Researcher: The target is NolA, a nodulation protein from Actinomycetes, and the sequence shown may be one domain of it. Target sequence: MEQPEEPRWSIGELASATGVTVRALHHYDSIGLLHASGRTAAGHRRYTEPDLRRLYSIRTLRSLGVPLAEIAPVLDQAD

Modeller: The site is mostly helical, with a short loop. L61, L64, V66, V74 and L75 give it a greasy surface, while R59 adds a positive charge and E70 a negative one. All structures and binding outcomes discussed here are computed; none is a laboratory measurement.

Researcher: The binder is a nanobody, numbered straight along its chain rather than by an antibody scheme. Starting sequence: QVQLQESGGGLVQAGGSLRLSCAASGNISGSIGEGWYRQAPGKEREFVAGILRGGYIVYADSVKGRFTISRDNAKNTVYLQMNSLKPEDTAVYYCAVLMDEPGRPFIEYMYWGQGTQVTVSS

A model of the two together, with the target as the first chain:
């Protein structure tokens, strides 16, 4: 049985769409701020639309001057 | 372009309350975030509170539990309710709106108000 395909972004596509570098995306993953919701069979990160929305929120909070360490509590509180 | 006008500042006794308003002229329906900042004499401007398009709200630790940010979309206005004011809250308070560039959303602009003075006497 086939399931509907979900939009899935490579790390490069996500970086290009948001202006956030691949290095920053790896850093966010390493500190638990943003994990890829999926992976390919080869182990490459794949991001969903909710991941993209979370990344936009991260970028906005950074632009407003919120320290990186304070961002995850803000986003997790609103879930 | 966006123009911001703060109001509601003034002189208040410690323990008192003030409500700041930030009225926007021009269309901010596309804003990605709004915030309040403050600058005391001789200090750097610091973040106070912010609200994002998605409804996330964030406060600086120094104001948590005392200040409340809110937005009235119909009035194109952002508010900062300040309770239990302390002399350390004395500063010029600025509102700001963060917009992205149409067609290039990773290019962002911060628009600032002119500021309103808040003075808390002991």
């Amino acid at each position: 049985m086939e399931q509907p395909e979900e939009p899935r972004w490579s790390i490069g596509e996500l970086a290009s769409a948001t202006g956030v570098t691949v290095r920053a995306l790896h850093h966010y993953d390493s500190i638990g701020l943003l994990h890829a919701s999926g992976r390919t069979a080869a182990g490459h990160r794949r991001y969903t639309e909710p991941d993209l929305r979370r990344l936009y929120s991260i970028r906005t909070l950074r632009s407003l001057g919120v320290p990186l360490a304070e961002i995850a509590p803000v986003l997790d509180q609103a879930d | 372009q966006v123009q911001l006008q703060e109001s509601g500042g003034g002189l208040v006794q410690a323990g008192g309350s003030l409500r700041l308003s930030c009225a926007a002229s021009g269309n901010i329906s596309g804003s990605i975030g709004e915030g309040w900042y403050r600058q005391a004499p001789g200090k750097e401007r610091e973040f106070v509170a912010g609200i994002l398009r998605g409804g996330y709200i964030v406060y600086a630790d120094s104001v948590k539990g005392r200040f409340t940010i809110s937005r009235d979309n119909a009035k194109n206005t952002v508010y900062l309710q300040m309770n239990s004011l302390k002399p350390e809250d004395t500063a010029v308070y600025y509102c700001a709106v963060l917009m992205d560039e149409p067609g290039r959303p990773f290019i962002e602009y911060m628009y600032w108000g002119q500021g309103t003075q808040v003075t808390v006497s002991s």

Modeller: In its modelled complex, binder L52, Y56 and V58 in CDR2 cover target S57, T60, L61, V66, V74, L75 and A78. From CDR3, E108 pairs with target R59, L98 and M110 sit against L64, and F106 rests on T18 and G19. Framework residues Y37 and F47 also meet L64. This is the first current lead.

Researcher: The first variant pairs a CDR1 swap, G33->K, with a CDR3 swap, E108->F. How does it fare?

Modeller: Predicted binding is greatly reduced, so the lead stays. In the lead, E108 makes a salt bridge with target R59 and a hydrogen bond to S63, while G33 only brushes T60. The variant has no reliable modelled placement. F108 cannot supply the negative charge, a likely part of the loss, but K33 arrives with it and the two aren't separated.

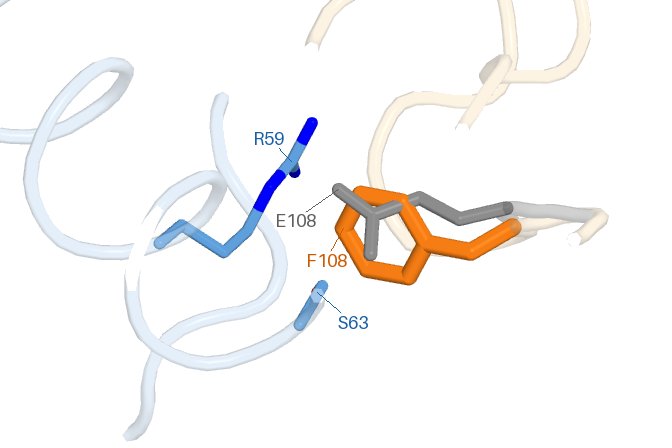
Close-up of E108->F laid onto the earlier design's pose, with the old side chain gray, the new one orange, and target R59 and S63 blue. Dashes in these pictures mark polar contacts in a single prediction; the text counts only contacts that most of the models share.

Researcher: Next is a single CDR2 swap, V58->F.

Modeller: It is a far poorer predicted binder, and the lead is kept. V58 nestles against target L61, V66 and V74; with F58, the predictions settle on no dependable pose. The larger aromatic ring is probably too big for this spot.

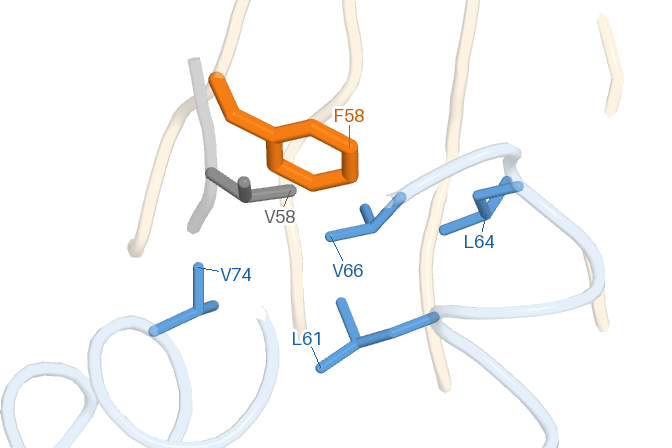
Close-up of V58->F with target L61, L64, V66 and V74.

Researcher: And V58->E together with L98->I in CDR3?

Modeller: This pair is predicted to weaken binding severely; the lead is unchanged. V58 touches the nonpolar trio L61, V66 and V74 on the target, and L98 lies on S63 and L64. The new contacts can't be read with confidence. A charged E58 is likely a poor match for that greasy surface, though I98 may contribute to the loss.

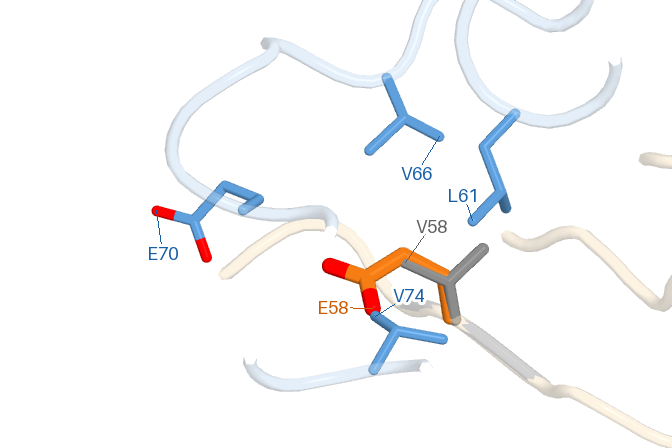
Close-up of V58->E laid onto the earlier design's pose, with target L61, V66, E70 and V74.

Researcher: Two CDR2 swaps now: L52->Y and V58->M.

Modeller: Predicted binding drops by a large margin, and the lead remains. L52 contacts target S57, T60 and L61, beside V58 on L61, V66 and V74. Both new side chains are bigger, so crowding is a plausible cause, but no trustworthy pose shows it and the swaps aren't tested apart.

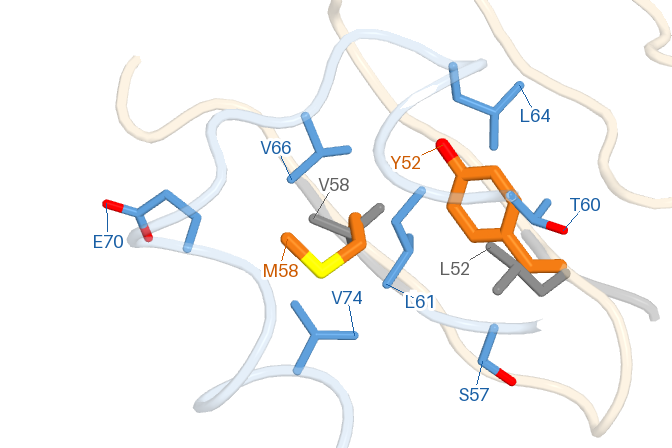
Close-up of L52->Y and V58->M laid onto the earlier design's pose, with target S57, T60, L61, L64, V66, E70 and V74.

Researcher: In CDR3, what does F106->Y do?

Modeller: It is a poorer predicted binder, though the drop is smaller than those above. The lead holds. F106 rests on target T18 and G19, and the placement of Y106 is uncertain. The swap adds little more than a hydroxyl group, and the contacts don't explain why that costs anything.

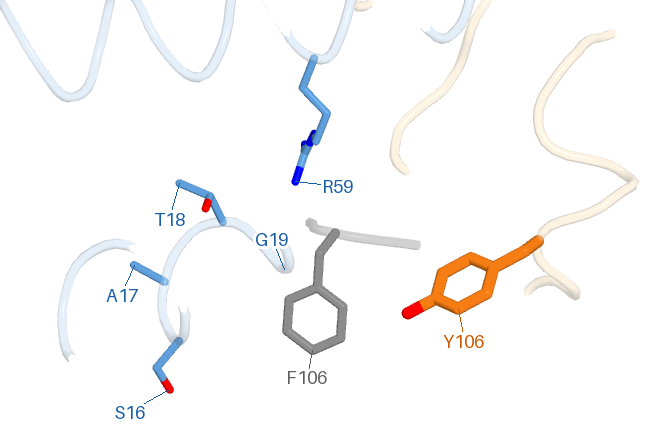
Close-up of F106->Y laid onto the earlier design's pose, with target S16, A17, T18, G19 and R59.

Researcher: Then E34->R in CDR1 with Y56->S in CDR2?

Modeller: Predicted binding is reduced, again heavily, so this pair isn't carried forward. Y56 covers target S57, V74, L75 and A78, whereas E34 merely grazes L64. S56 is much too small to cover the same area, which may account for part of the loss. R34 could matter as well, and the variant's pose is unreliable.

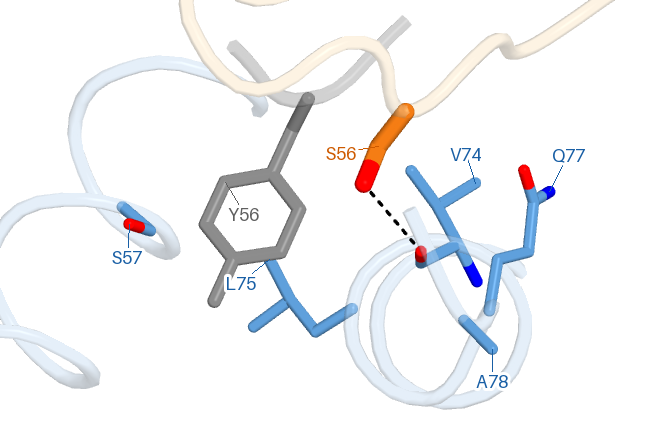
Close-up of Y56->S with target S57, V74, L75, Q77 and A78.

Researcher: Back at position 106, how about F106->D?

Modeller: Predicted binding is essentially unchanged, and the lead stays as it is. F106's contacts with target T18 and G19 shrink to light touches on T18, G19 and R59. Elsewhere, binder E108 gains packing against R59 and Y56 loses A78. The aromatic ring therefore seems dispensable here.

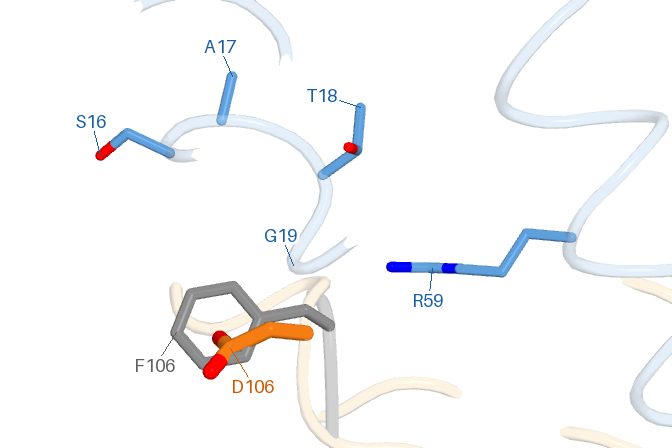
Close-up of F106->D with target S16, A17, T18, G19 and R59.

Researcher: What about E34->V with L98->Y?

Modeller: A much poorer predicted binder; the lead remains. L98 sits on target S63 and L64, and E34 only skims L64. Y98 is bulkier and more polar than leucine, so it may not fit the same place. With no settled pose and two swaps at once, that stays tentative.

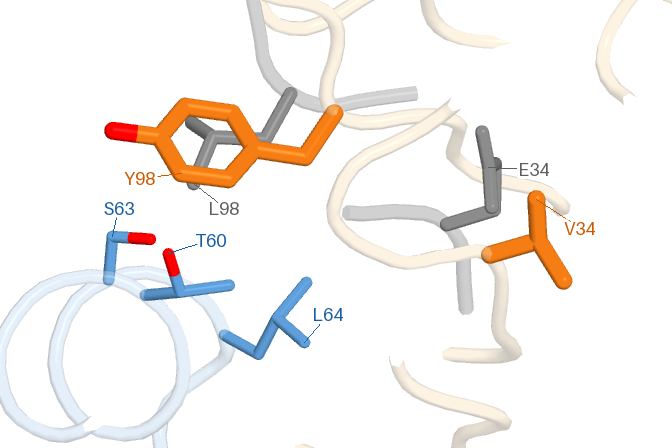
Close-up of L98->Y and E34->V with target T60, S63 and L64.

Researcher: L52->N and E108->D come next, as one variant.

Modeller: The pair is predicted to weaken binding strongly, leaving the lead in place. L52 gives up a nonpolar side chain that meets target S57, T60 and L61. D108 keeps the negative charge of E108 but is shorter, so it may reach R59 and S63 less well. The model gives no firm pose to check this, and either swap could be responsible.

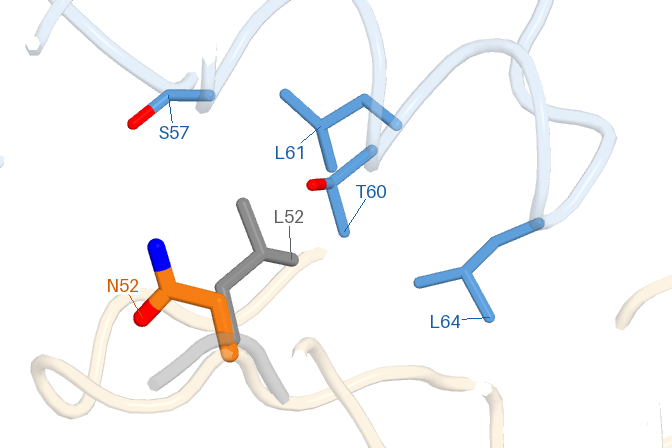
Close-up of L52->N laid onto the earlier design's pose, with target S57, T60, L61 and L64.

Researcher: Now G33->A with E108->L.

Modeller: Predicted binding falls sharply, and the lead is retained. L108 has no charge to pair with target R59 and no polar group for S63, the two partners of E108. That probably hurts, although A33 replaces a glycine that lightly touches T60, and its share is unknown. The new pose is not dependable.

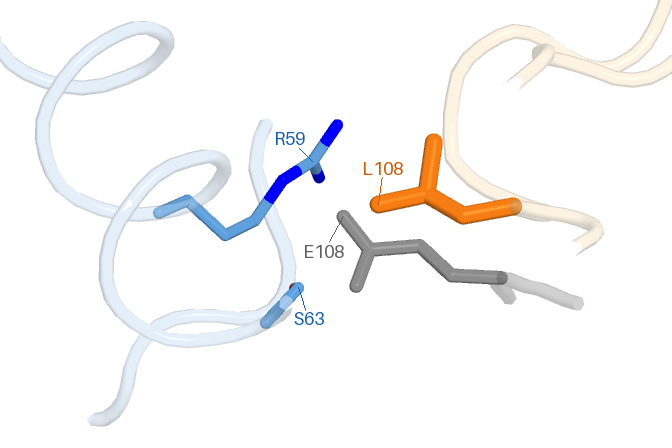
Close-up of E108->L with target R59 and S63.

Researcher: Two neighbours in CDR2 change together: I57->T and V58->A.

Modeller: Predicted binding is improved, and this variant becomes the current lead. A58 keeps its contact with target V74 but gives up L61 and V66, while T57 just touches V74, as I57 did. Binder I32 gains packing on T60, and Y56 loses S57. A smaller residue at 58 may ease the fit, but I57->T could also be helping.

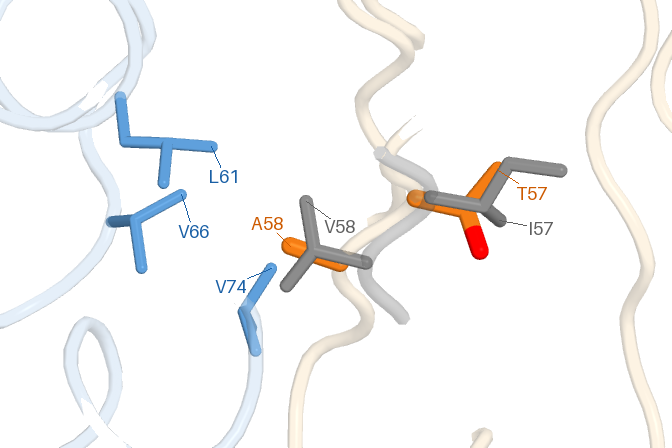
Close-up of V58->A and I57->T with target L61, V66 and V74.

Researcher: On that new lead, G54->N and Y56->I, both in CDR2?

Modeller: This is a better predicted binder and takes over as the lead. Y56 lies on target V74 and L75; I56 keeps L75. N54 makes slight contact with S57, where G54 has no steady partner. Isoleucine is compact and nonpolar, which suits L75, but the gain can't be assigned to either swap.

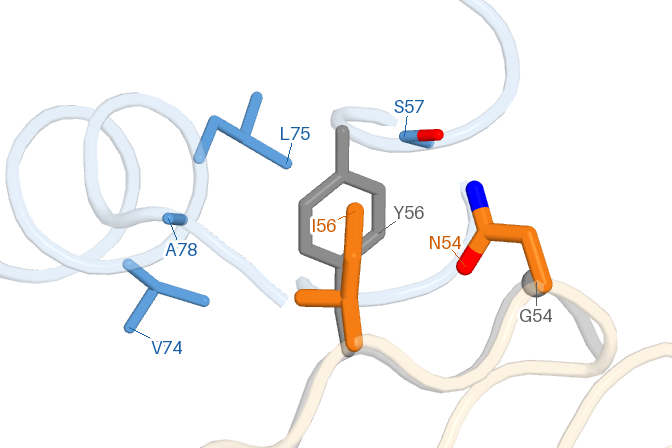
Close-up of Y56->I and G54->N with target S57, V74, L75 and A78.

Researcher: G33->L with E108->Q?

Modeller: Predicted binding is far weaker, so the lead is kept. Q108 is about as long as E108 and still polar, but it is neutral, so it can't form the salt bridge with target R59. That suggests the charge matters. L33, replacing a glycine that brushes L64, clouds the comparison, and the pose is unclear.

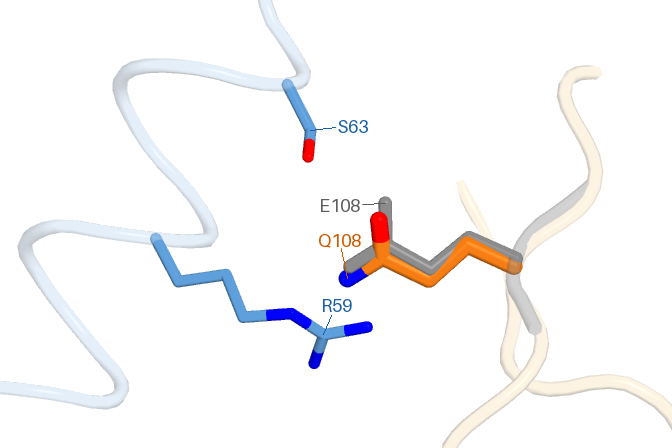
Close-up of E108->Q laid onto the earlier design's pose, with target R59 and S63.

Researcher: A further swap at 106: F106->G.

Modeller: It is predicted to strengthen binding, and becomes the current lead. F106's packing on target A17, T18 and G19 is replaced by a backbone-to-backbone hydrogen bond between G106 and T18. The neighbouring binder residue P105 now packs on A17 and T18. Losing the bulky side chain probably lets the loop sit closer.

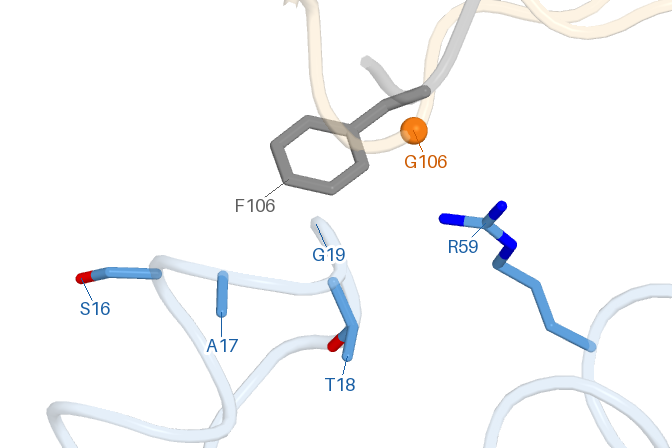
Close-up of F106->G with target S16, A17, T18, G19 and R59.

Researcher: Also in CDR3, D100->W alone?

Modeller: A far poorer predicted binder, so the lead stands. D100 forms a salt bridge with target R59 in this lead, and W100 only grazes that arginine. The hydrogen bond between G106 and T18 disappears too. Loss of the negative charge is the likeliest reason, though tryptophan's size may add to it.

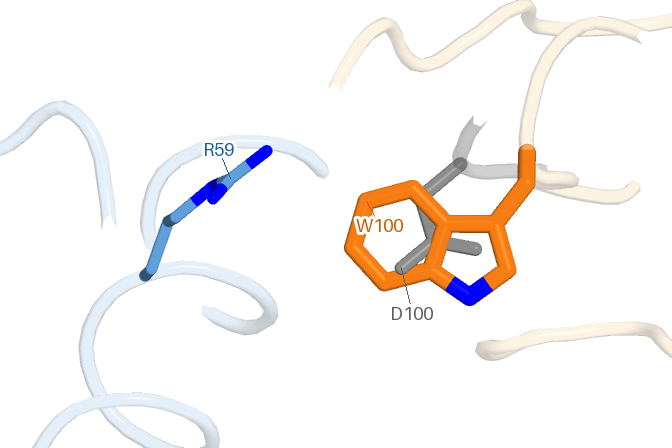
Close-up of D100->W with target R59.

Researcher: And D100->W combined with E108->H?

Modeller: Predicted binding is again greatly reduced, with no change of lead. Both acidic partners of target R59 are removed, and E108's hydrogen bond to S63 is put at risk. No confident placement emerges. D100->W is already costly by itself, so this variant can't show what H108 adds.

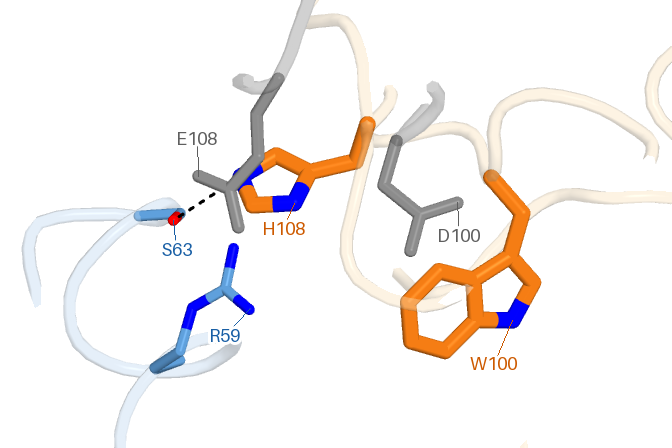
Close-up of E108->H and D100->W with target R59 and S63.

Researcher: Position 58 is alanine in the lead. What does A58->L do?

Modeller: It is predicted to weaken binding by a wide margin; A58 stays. The alanine packs on target V74, and the model finds no reliable pose for L58. Leucine is nonpolar as well, so size is the probable problem.

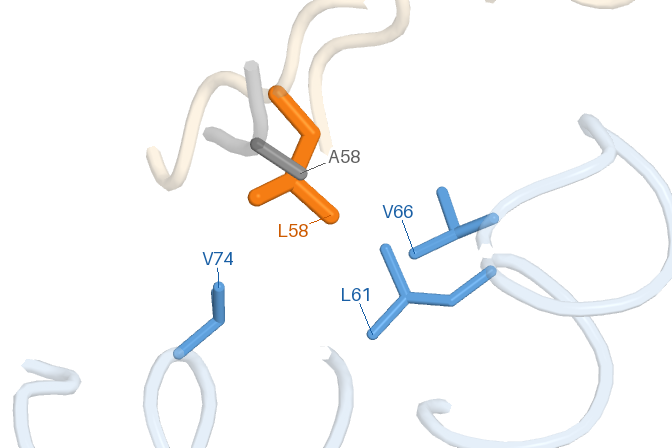
Close-up of A58->L with target L61, V66 and V74.

Researcher: In CDR1, G35->S?

Modeller: Predicted binding is much reduced, and the lead remains. G35 barely meets target L64, while S35 packs against it. An added contact accompanies a large loss, so the contacts don't explain this one.

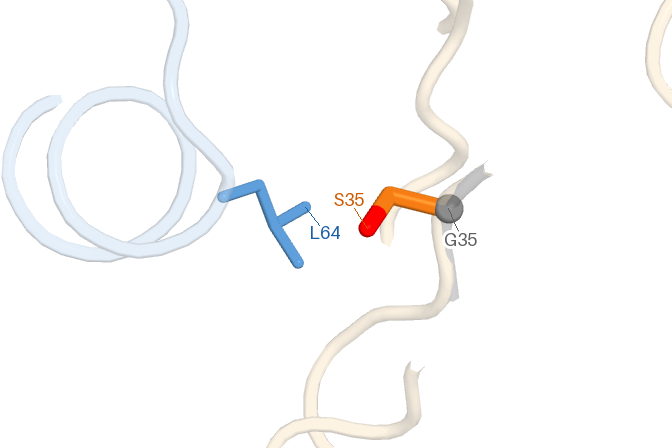
Close-up of G35->S with target L64.

Researcher: Then G33->A with E108->H?

Modeller: This is a far poorer predicted binder, and the lead is unchanged. H108 still packs on target R59, but the salt bridge and the hydrogen bond to S63 are gone. A33 gains packing on L64, yet I56 loses L75, L98 loses T60 and M110 loses L64. Losing the firm negative charge at 108 is a likely factor, with A33's part unresolved.

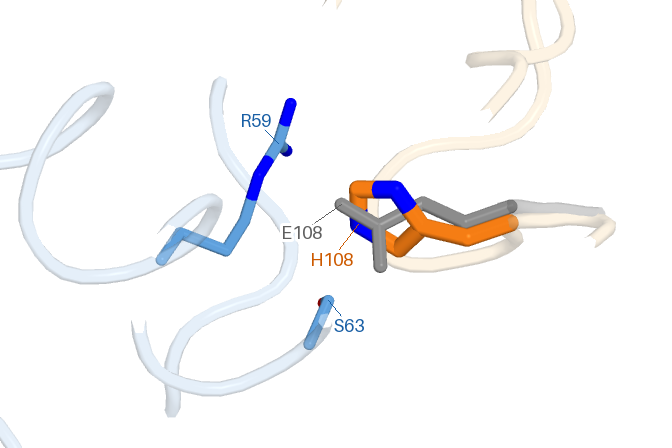
Close-up of E108->H with target R59 and S63.

Researcher: Which design stands as the overall best?

Modeller: The one carrying I57->T, V58->A, G54->N, Y56->I and F106->G. It is a far better predicted binder than the starting design, though its modelled interface earns only moderate confidence. Final sequence: QVQLQESGGGLVQAGGSLRLSCAASGNISGSIGEGWYRQAPGKEREFVAGILRNGITAYADSVKGRFTISRDNAKNTVYLQMNSLKPEDTAVYYCAVLMDEPGRPGIEYMYWGQGTQVTVSS

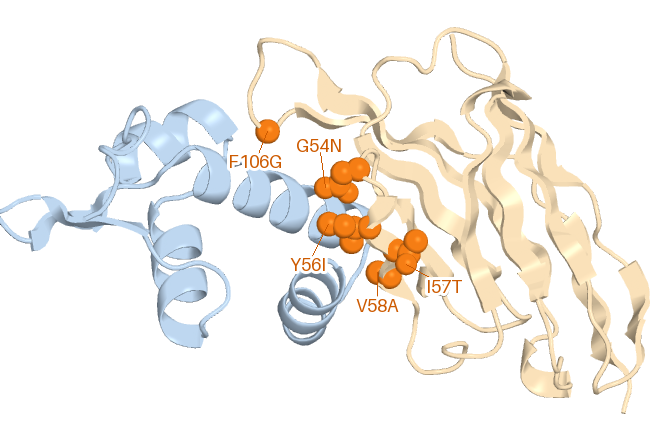
The whole final complex, with the target pale blue, the binder pale orange, and the side chains that differ from the start as orange spheres.

Researcher: So what does this target want from a binder?

Modeller: The predictions favor acidic residues facing target R59. Keep D at 100, where W alone is costly, and E at 108. Every replacement tried at 108 (F, D, L, Q and H) goes with a large loss, but always alongside another swap.

Researcher: And on the greasy side?

Modeller: They favor a small residue at 58, next to target V74. F and L each fail there alone, and E and M fail in pairs; A is in the best design, though it enters with I57->T. Leucine looks suitable at 52 and 98, by T60, L61 and L64, but its replacements are tested only in pairs. At 56, compact, nonpolar I suits L75, with N54 sharing any credit.

Researcher: What about the tip of CDR3, and what to avoid?

Modeller: At 106, near target T18, G is favored over F, D is about equal to F, and Y is worse. Leave G35 alone, even though the reason is unclear. Y37, F47 and M110 also contact L64, but no swap tests them. Binder D61 sits near target E70 with the same charge, an untested weak point. Above all, the predictions advise against bulk at 58 and against giving up the negative charges that face R59.